Nanobody replacements at the interface with a Fusobacterium ulcerans HPt domain

The target is an HPt domain-containing protein from Fusobacterium ulcerans, possibly a single domain of it. The site is a mostly helical surface where hydrophobic side chains lie alongside several arginines.

Target sequence: MNYKEVLKEHGTDIEVTLLRFCQDEKLYKRFLERFFRGENVERIREICKDEKYQELEIATHTYKGVCGNLGLSKLQKYFEEIREKIRKENYENLEELIEKALKEKKELGEALEKSRDWY

Starting nanobody: EVQLVESGGGLVKPGGSLRLSCAASGFTGGPFLEAWFRQAPGKEREFVSAIFYVNEIVYADSVKGRFTISRDNAKNSLYLQMNSLRAEDTAVYYCAASHDLGSDGVYFYWGQGTLVTVSS

Here is the predicted structure of the unmutated complex.
Amino acid sequence: MNYKEVLKEHGTDIEVTLLRFCQDEKLYKRFLERFFRGENVERIREICKDEKYQELEIATHTYKGVCGNLGLSKLQKYFEEIREKIRKENYENLEELIEKALKEKKELGEALEKSRDWY
Amino acid sequence: EVQLVESGGGLVKPGGSLRLSCAASGFTGGPFLEAWFRQAPGKEREFVSAIFYVNEIVYADSVKGRFTISRDNAKNSLYLQMNSLRAEDTAVYYCAASHDLGSDGVYFYWGQGTLVTVSS
């Protein structure tokens, strides 16, 4: 599968997303690589364990926005849900939700690296 | 209502400098991608530079070392300092920004453009 097919399988509207980047696939891949390899998103696990909920809200708000720009709709929804739970002071199952988000990030990142045209 | 208004374009000789400005209004929450694009006559719009993510700055290879993107949060403005201008930089320059509307999704907005002409 090429990288666009991988993204479609994970919920990305690739046509809308690439229009945002003026069809510049090299630029889009560069931003994707920075998100999947360059950013320590996994730090939210420790932030949550340390009960730093204000910091967690800020991080998840940032990652929601980044995922929205990149068209990563499934991840965007996870970060929105995490953020909404924090804003309501509802910490029930928050760690489980974080692990679901990080699992999706890992699975999508690995699938992209295996795609035919990633590099 | 989200609005992006570019200014600072004009006529400049090769080797000269210009500073473009983009005034932003109507955003709820901070933009997560702020960018400059350009479109030369008869060509497709192409990427120039962006402030992506938190503070991740990206340049197109053709402008690296010559252009500098920056943001003034107090003025809610995005800037592009263009140095060592070349004829190939002649284009209409557009400011672009994303805006998160929550469950309504992320929208991408464009300004009207400002013309930069680099000519002898």
């Amino acid at each position: 599968m090429n990288y666009k097919e991988v993204l479609k399988e994970h919920g990305t509207d690739i046509e809308v997303t690439l229009l945002r980047f003026c069809q510049d696939e090299k630029l889009y891949k560069r931003f994707l690589e920075r998100f999947f390899r360059g950013e320590n998103v996994e730090r939210i696990r420790e932030i949550c364990k340390d009960e730093k909920y204000q910091e967690l809200e800020i991080a998840t708000h940032t990652y929601k926005g980044v995922c929205g720009n990149l068209g990563l709709s499934k991840l965007q929804k996870y970060f929105e849900e995490i953020r909404e739970k924090i804003r309501k002071e509802n910490y029930e199952n928050l760690e489980e939700l974080i692990e679901k988000a990080l699992k999706e990030k890992k699975e999508l990142g690995e699938a992209l690296e295996k795609s035919r045209d990633w590099y | 209502e989200v609005q992006l208004v570019e200014s600072g374009g004009g006529l400049v000789k090769p080797g000269g400098s210009l500073r473009l400005s983009c005034a932003a209004s109507g955003f709820t929450g901070g933009p997560f991608l702020e960018a400059w694009f350009r479109q030369a006559p008869g060509k497709e719009r192409e990427f120039v530079s962006a402030i992506f993510y938190v503070n991740e700055i990206v340049y197109a290879d053709s402008v690296k070392g010559r252009f500098t993107i920056s943001r003034d949060n107090a003025k809610n403005s995005l800037y592009l300092q263009m140095n060592s201008l070349r004829a190939e930089d002649t284009a209409v320059y557009y400011c672009a920004a994303s805006h998160d509307l929550g469950s309504d999704g992320v929208y991408f907005y464009w300004g009207q453009g400002t013309l930069v002409t680099v000519s002898s």

All structures are computational predictions, and all outcomes are calculated from their interfaces rather than measured. Numbering is sequential along each chain, and residues are the nanobody's unless assigned to the target.

Initially, CDR2 lies against target Arg30, Phe31, Arg34 and Val66, while CDR1 meets target Phe21, His61 and Gly65. CDR3 reaches target Arg20, Lys64, Gly68 and Asn69, and the framework covers target Cys22 and Leu27.

Mutant 1. F32T, E56F and Y107L together are strongly favored by the calculation over the starting design. In CDR2, Glu56 forms a salt bridge with target Arg34, whereas Phe56 lies against target Arg34, Phe35, Glu39 and Val66, suggesting that this patch suits a hydrophobic ring. In CDR1, Thr32 gives up target His61 and hydrogen-bonds to target Asn69. Position 107 makes no lasting contact either way. The nanobody shifts, adding a backbone hydrogen bond between Ile57 and target Arg34. All three replacements carry forward.

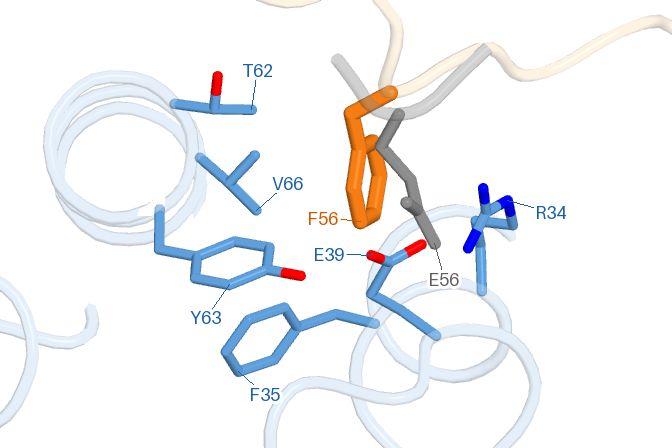
E56F near target Arg34, Phe35, Glu39 and Val66, with the old side chain gray, the new one orange and target residues blue. These views use one predicted model apiece and draw its polar contacts as dashes; the text goes by what most predictions agree on, which may be fewer bonds.

Mutant 2. The calculation strongly disfavors F52N, F56L, I57L and V106D relative to the best design so far. The mutant cannot be placed reliably, so its contacts are unknown. It lacks both CDR2 rings that meet target Val66, and polar Asn52 is probably a poor partner for target Phe31.

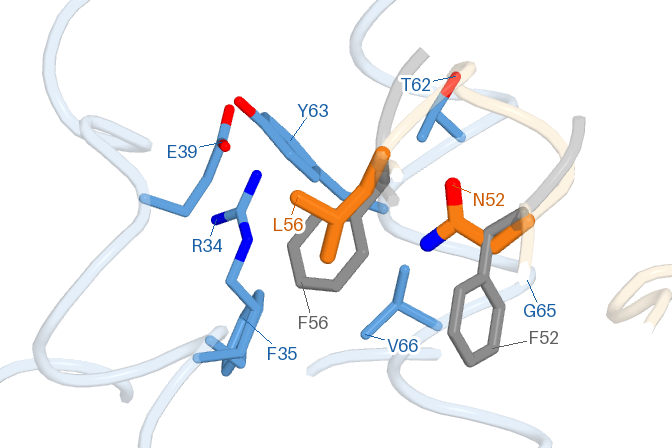
F56L and F52N with target Arg34, Phe35, Gly65 and Val66.

Mutant 3. Y53L, S98T and V106I are disfavored. Tyr53 in CDR2 spans target Ile58, His61 and Thr62, but Leu53 reaches only the threonine. In CDR3, Thr98 keeps the hydrogen bond to target Asn69. Ile106 gains contact with that asparagine but loses the backbone bond to target Arg20, which Phe108 also leaves. These losses may outweigh the gain.

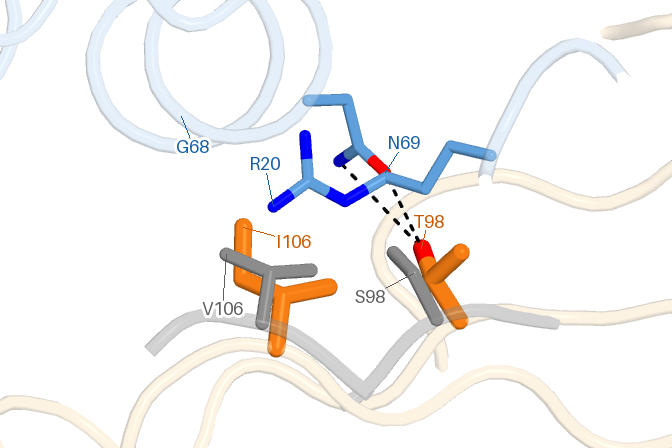
V106I and S98T beside target Arg20, Gly68 and Asn69.

Mutant 4. With F56T, Y59E and F108Q, the design is strongly disfavored, and no dependable complex emerges. Small or polar side chains replace the rings resting on target Arg34 and Arg20, plausibly reducing nonpolar contact. Tyr59 bonds to target Arg30 through the backbone, so the role of its side chain is unclear.

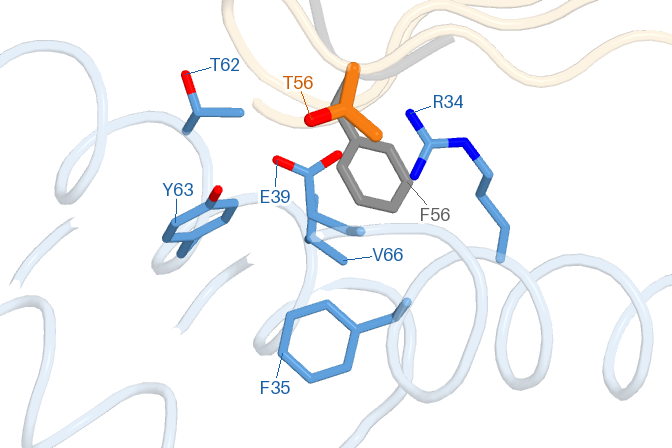
F56T with target Arg34, Phe35, Glu39 and Val66.

Mutant 5. The combination L33Q, V54W, F56Y and F108M is strongly disfavored by the calculation. Its placement is uncertain. Val54 only grazes target Ile58 and Thr62, and Leu33 touches target Asn69. Added bulk at 54, added polarity at 33 or a hydroxyl near target Phe35 could each interfere.

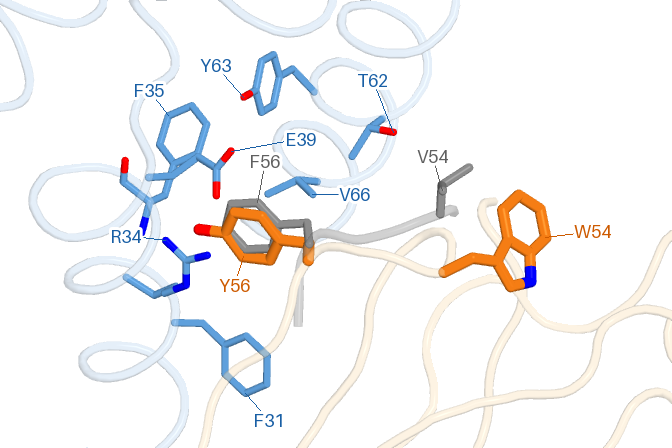
F56Y and V54W with target Arg34, Phe35, Thr62 and Val66.

Mutant 6. I57E with F108Y is strongly disfavored. Glu57 loses the backbone hydrogen bond to target Arg34 and scarcely reaches it, despite their opposite charges. Tyr108 stays against target Arg20 and adds a hydrogen bond to its backbone. The loss in CDR2 seems the likelier cause, although neither replacement is tested alone.

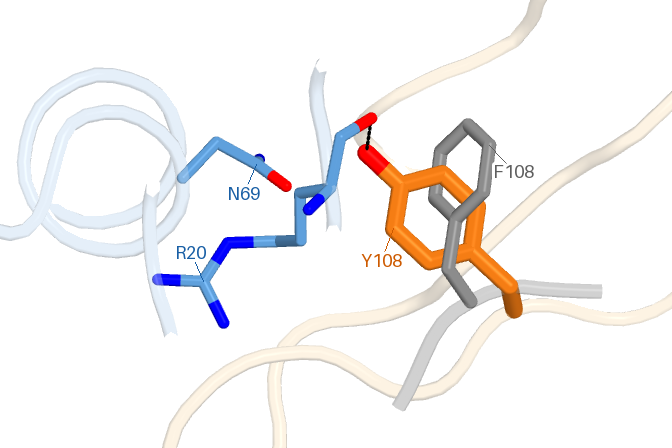
F108Y beside target Arg20 and Asn69.

Mutant 7. The calculation disfavors F52L, F56I and V106W. In a shifted pose, Leu52 trades target Gly65 and Val66 for target Phe21 and Leu70, and Ile56 exchanges target Phe35 for target Phe31. Trp106 has no stable partner, whereas Val106 both touches target Arg20 and bonds to it through the backbone. Since CDR2 retains hydrophobic partners, the cost may lie in releasing target Arg20 or Phe35.

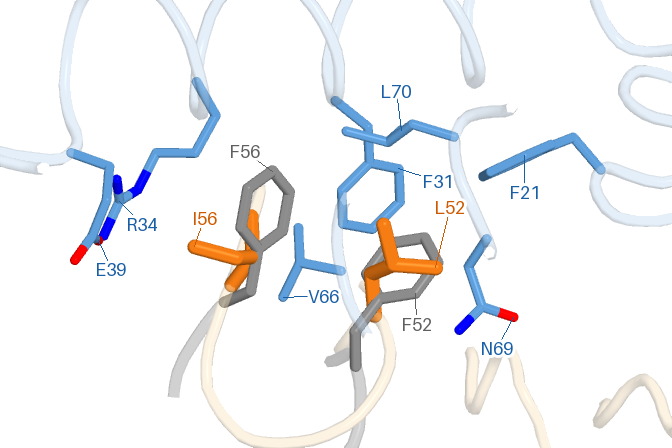
F52L and F56I among target Phe21, Phe31, Arg34 and Val66.

Mutant 8. V106I and F108L are favored by the calculation, and this mutant becomes the best design so far. Ile106 preserves both interactions with target Arg20 and extends to target Gly68 and Asn69, plausibly through its extra carbon. Leu108 maintains contact with target Arg20 without a ring. V106I also occurs in the disfavored mutant 3, so the accompanying replacements matter.

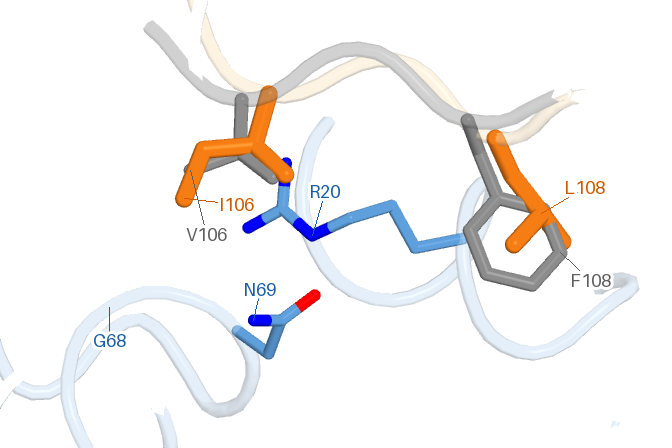
V106I and F108L beside target Arg20, Gly68 and Asn69.

Mutant 9. Against the new best design so far, Y53Q and I106E are strongly disfavored. Gln53 retains target Thr62 but loses target Ile58 and His61. Glu106 keeps its backbone bond but no longer rests against target Arg20 or Asn69. A salt bridge gained between Asp100 and target Lys64 apparently fails to offset the lost packing.

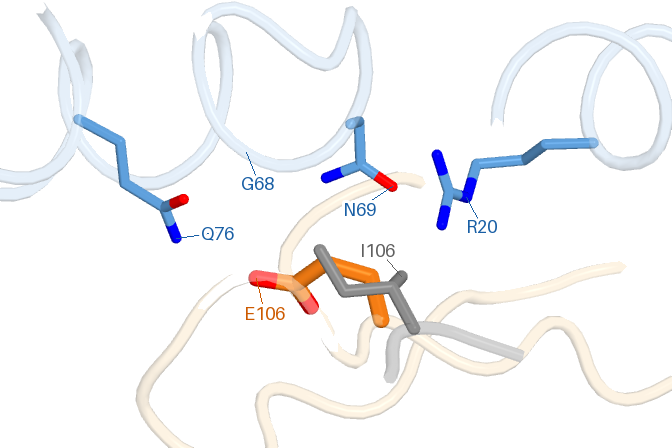
I106E with target Arg20, Gly68, Asn69 and Gln76.

Mutant 10. A50V, F52W, Y53G and I106T give a strongly disfavored design. Val50 remains on target Phe31, and Trp52 adds target Phe21 and Leu70. However, Gly53 loses the tyrosine's contacts, and Thr106 only brushes target Arg20 and Asn69. The nanobody also moves, breaking the bond between Ile57 and target Arg34. Wider coverage at 52 seems insufficient to compensate.

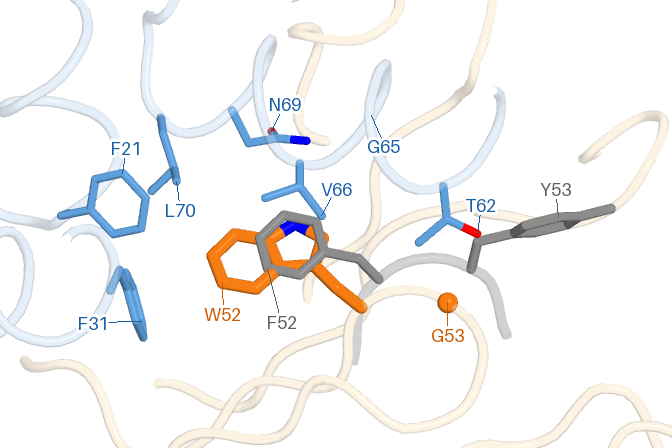
F52W and Y53G with target Phe21, Phe31, Thr62 and Val66.

Mutant 11. The calculation strongly disfavors A50Y, V54Y and S98L, and finds no reliable arrangement for the complex. Every replacement adds bulk. Ala50 already touches target Phe31, so tyrosine may crowd it, and leucine at 98 lacks the hydroxyl with which serine can bond to target Asn69.

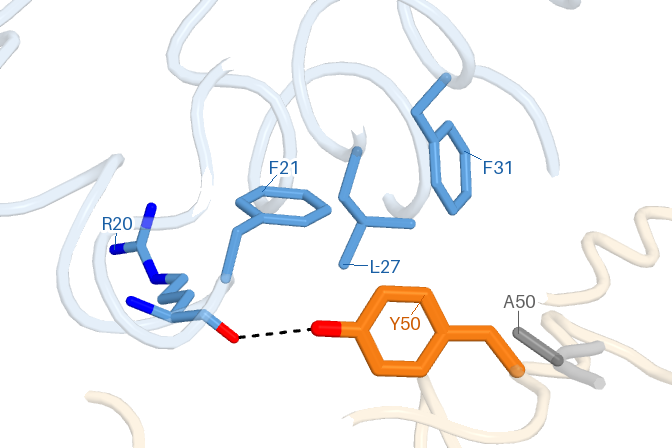
A50Y near target Phe21, Leu27 and Phe31.

Mutant 12. L33K, I57T, Y59D and S98R are strongly disfavored as a set, and the binding mode is unresolved. Leu33 and Ser98 both meet target Asn69. Long, positively charged side chains there may be hard to bury against an arginine-rich site.

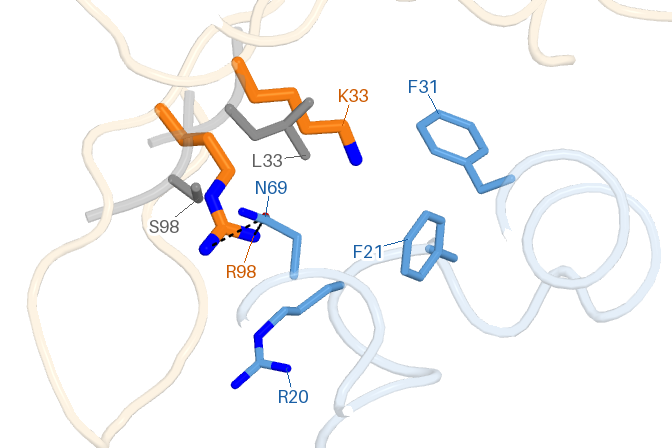
L33K and S98R with target Arg20, Phe21, Phe31 and Asn69.

Mutant 13. Combining T32L, V54N, F56Y and V58I is strongly disfavored by the calculation. No trustworthy structure shows why. Leu32 cannot reproduce threonine's hydrogen bond to target Asn69, and the larger residues at 56 and 58 might fit poorly around target Arg34.

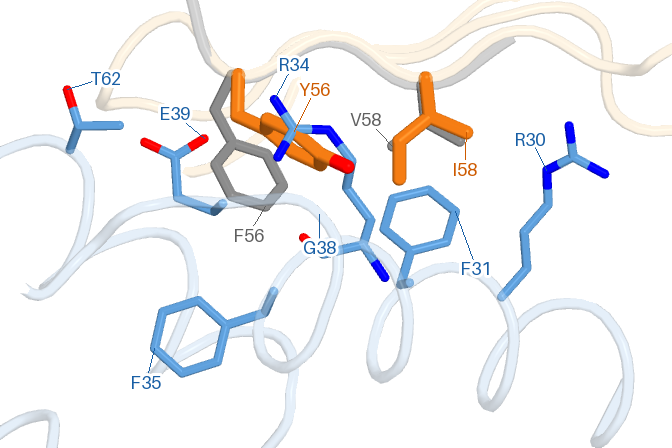
F56Y and V58I with target Arg30, Phe31, Arg34 and Phe35.

Mutant 14. The mutant carrying Y53S, F56V and I57Q is strongly disfavored and has no well-defined position on the target. Serine and valine are probably too short to cover the surface occupied by Tyr53 and Phe56, which includes target Thr62, Phe35 and Val66.

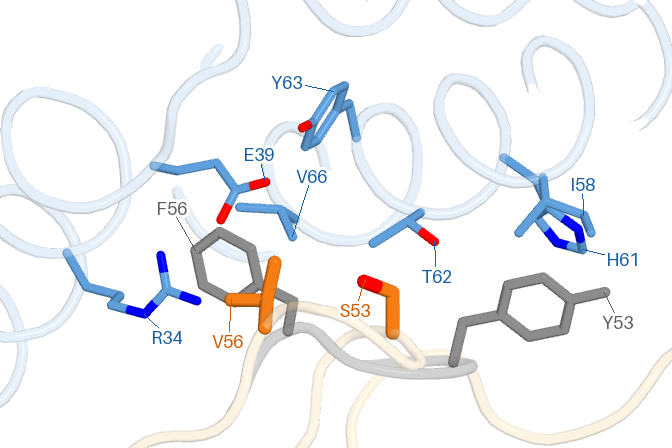
F56V and Y53S with target Arg34, His61, Thr62 and Val66.

Mutant 15. The calculation strongly disfavors T32Y, A50L, F52E and F56V. The new contacts cannot be assigned. Glu52 puts a charge where phenylalanine meets target Phe31 and Val66, a likely penalty, while enlarging 32 and 50 and shrinking 56 may further spoil the fit.

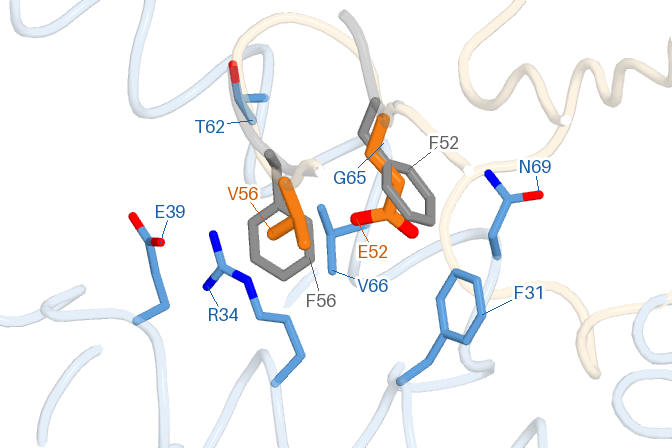
F56V and F52E with target Phe31, Arg34, Val66 and Asn69.

Mutant 16. Together, F56Y, I57W, Y59W and I106G are strongly disfavored, and the nanobody's orientation is uncertain. Gly106 removes the side chain lying along target Arg20, Gly68 and Asn69. The tryptophans could also disturb the CDR2 backbone where it bonds to target Arg34 and Arg30.

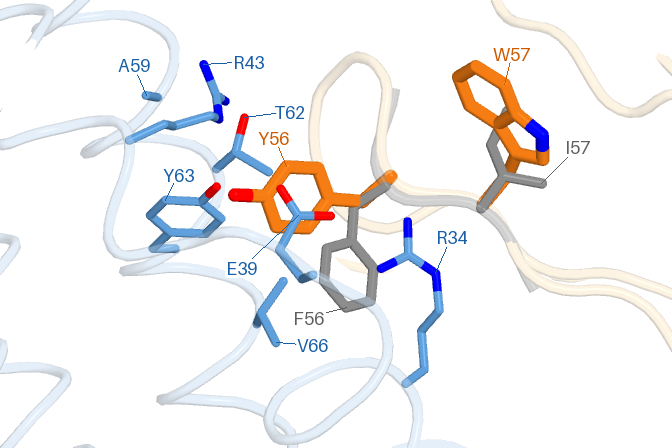
F56Y and I57W with target Arg34, Glu39, Tyr63 and Val66.

Mutant 17. N55F, Y59M and L108Q are disfavored by the calculation. Asn55 hardly reaches target Arg34, whereas Phe55 finds target Ala59, Thr62 and Tyr63 in a shifted pose. Met59 retains the backbone bond to target Arg30. However, Gln108 leaves target Arg20, Thr32 and Leu33 leave target Asn69, and Phe37 leaves target Leu27. The new patch apparently does not repay these losses.

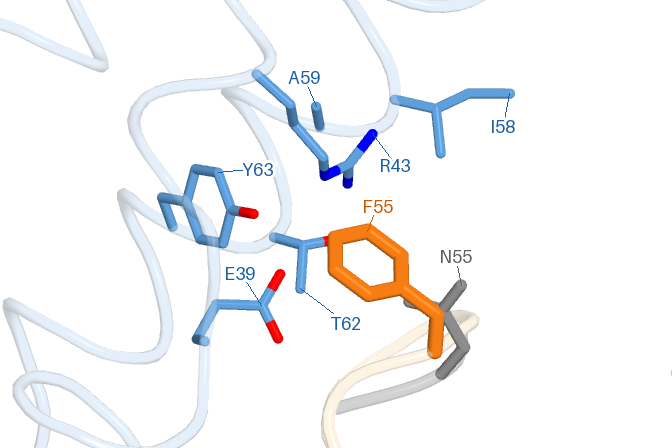
N55F beside target Ala59, Thr62 and Tyr63.

Mutant 18. The calculation strongly favors F52L, Y53L, S98V and S103G, and all are kept. As the nanobody shifts, Leu52 retains target Phe31 and Asn69 and gains target Phe21. Leu53 leaves the tyrosine's patch and takes over target Gly65 and Val66 from position 52. Val98 exchanges serine's hydrogen bond to target Asn69 for contact with target Arg20, while position 103 remains without a steady partner. Thr32 and Leu33 also release target Asn69, and Leu33 settles on target Phe21, Leu27 and Phe31. Better coverage of this hydrophobic cluster may explain the gain. F52L and Y53L each appear in a disfavored mutant, so the credit belongs to the combination.

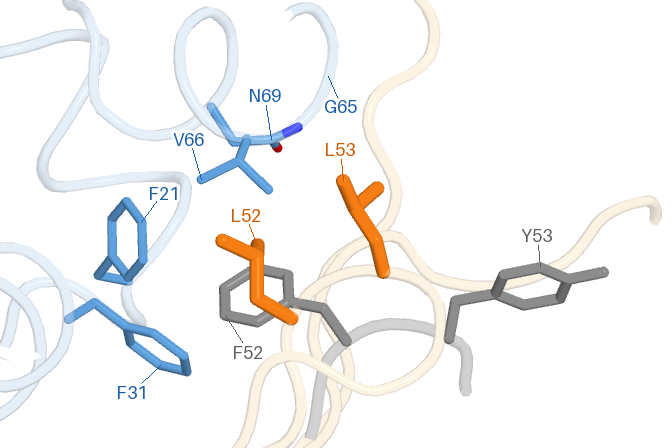
F52L and Y53L among target Phe21, Phe31, Gly65, Val66 and Asn69.

Mutant 18 is the best design overall and is strongly favored over the start, with a confidently predicted interface. It carries F32T, F52L, Y53L, E56F, S98V, S103G, V106I, Y107L and F108L.

Final sequence: EVQLVESGGGLVKPGGSLRLSCAASGFTGGPTLEAWFRQAPGKEREFVSAILLVNFIVYADSVKGRFTISRDNAKNSLYLQMNSLRAEDTAVYYCAAVHDLGGDGILLYWGQGTLVTVSS

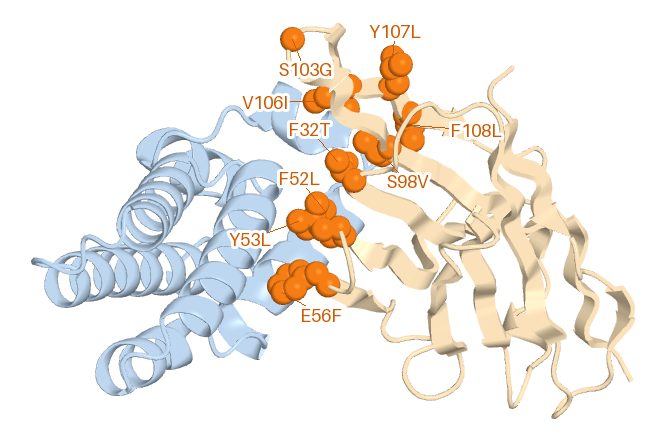
The whole final complex, with the target pale blue, the nanobody pale orange and side chains that differ from the start as orange spheres.

The predictions favor a hydrophobic center on this target, although each positional preference is inferred from grouped replacements. Leu33, a small Ala50 and Leu52 cover the cluster of target Phe21, Leu27 and Phe31. Position 53 suits a sizeable hydrophobic side chain, tyrosine or leucine depending on the pose. Phe56 spans target Phe31, Arg34, Phe35, Glu39 and Val66, and every mutant replacing it is disfavored, even with tyrosine. In CDR3, the aliphatic Val98, Ile106 and Leu108 cover target Leu19, Arg20 and Cys22.

Around this center, Val58 and framework Phe37 and Phe47 add packing. The modelled polar contacts go to arginines: Asp100 pairs with target Arg20, while Asp61 and the Tyr59 backbone engage target Arg30.

The predictions argue against polar or charged side chains at 33, 52, 56 and 106, small or polar ones at 53, glutamine at 108, added bulk at 50, long side chains at 98 and replacement of Ile57. Placing acidic residues at 57, 59 or 106 is not rewarded, despite the target arginines nearby.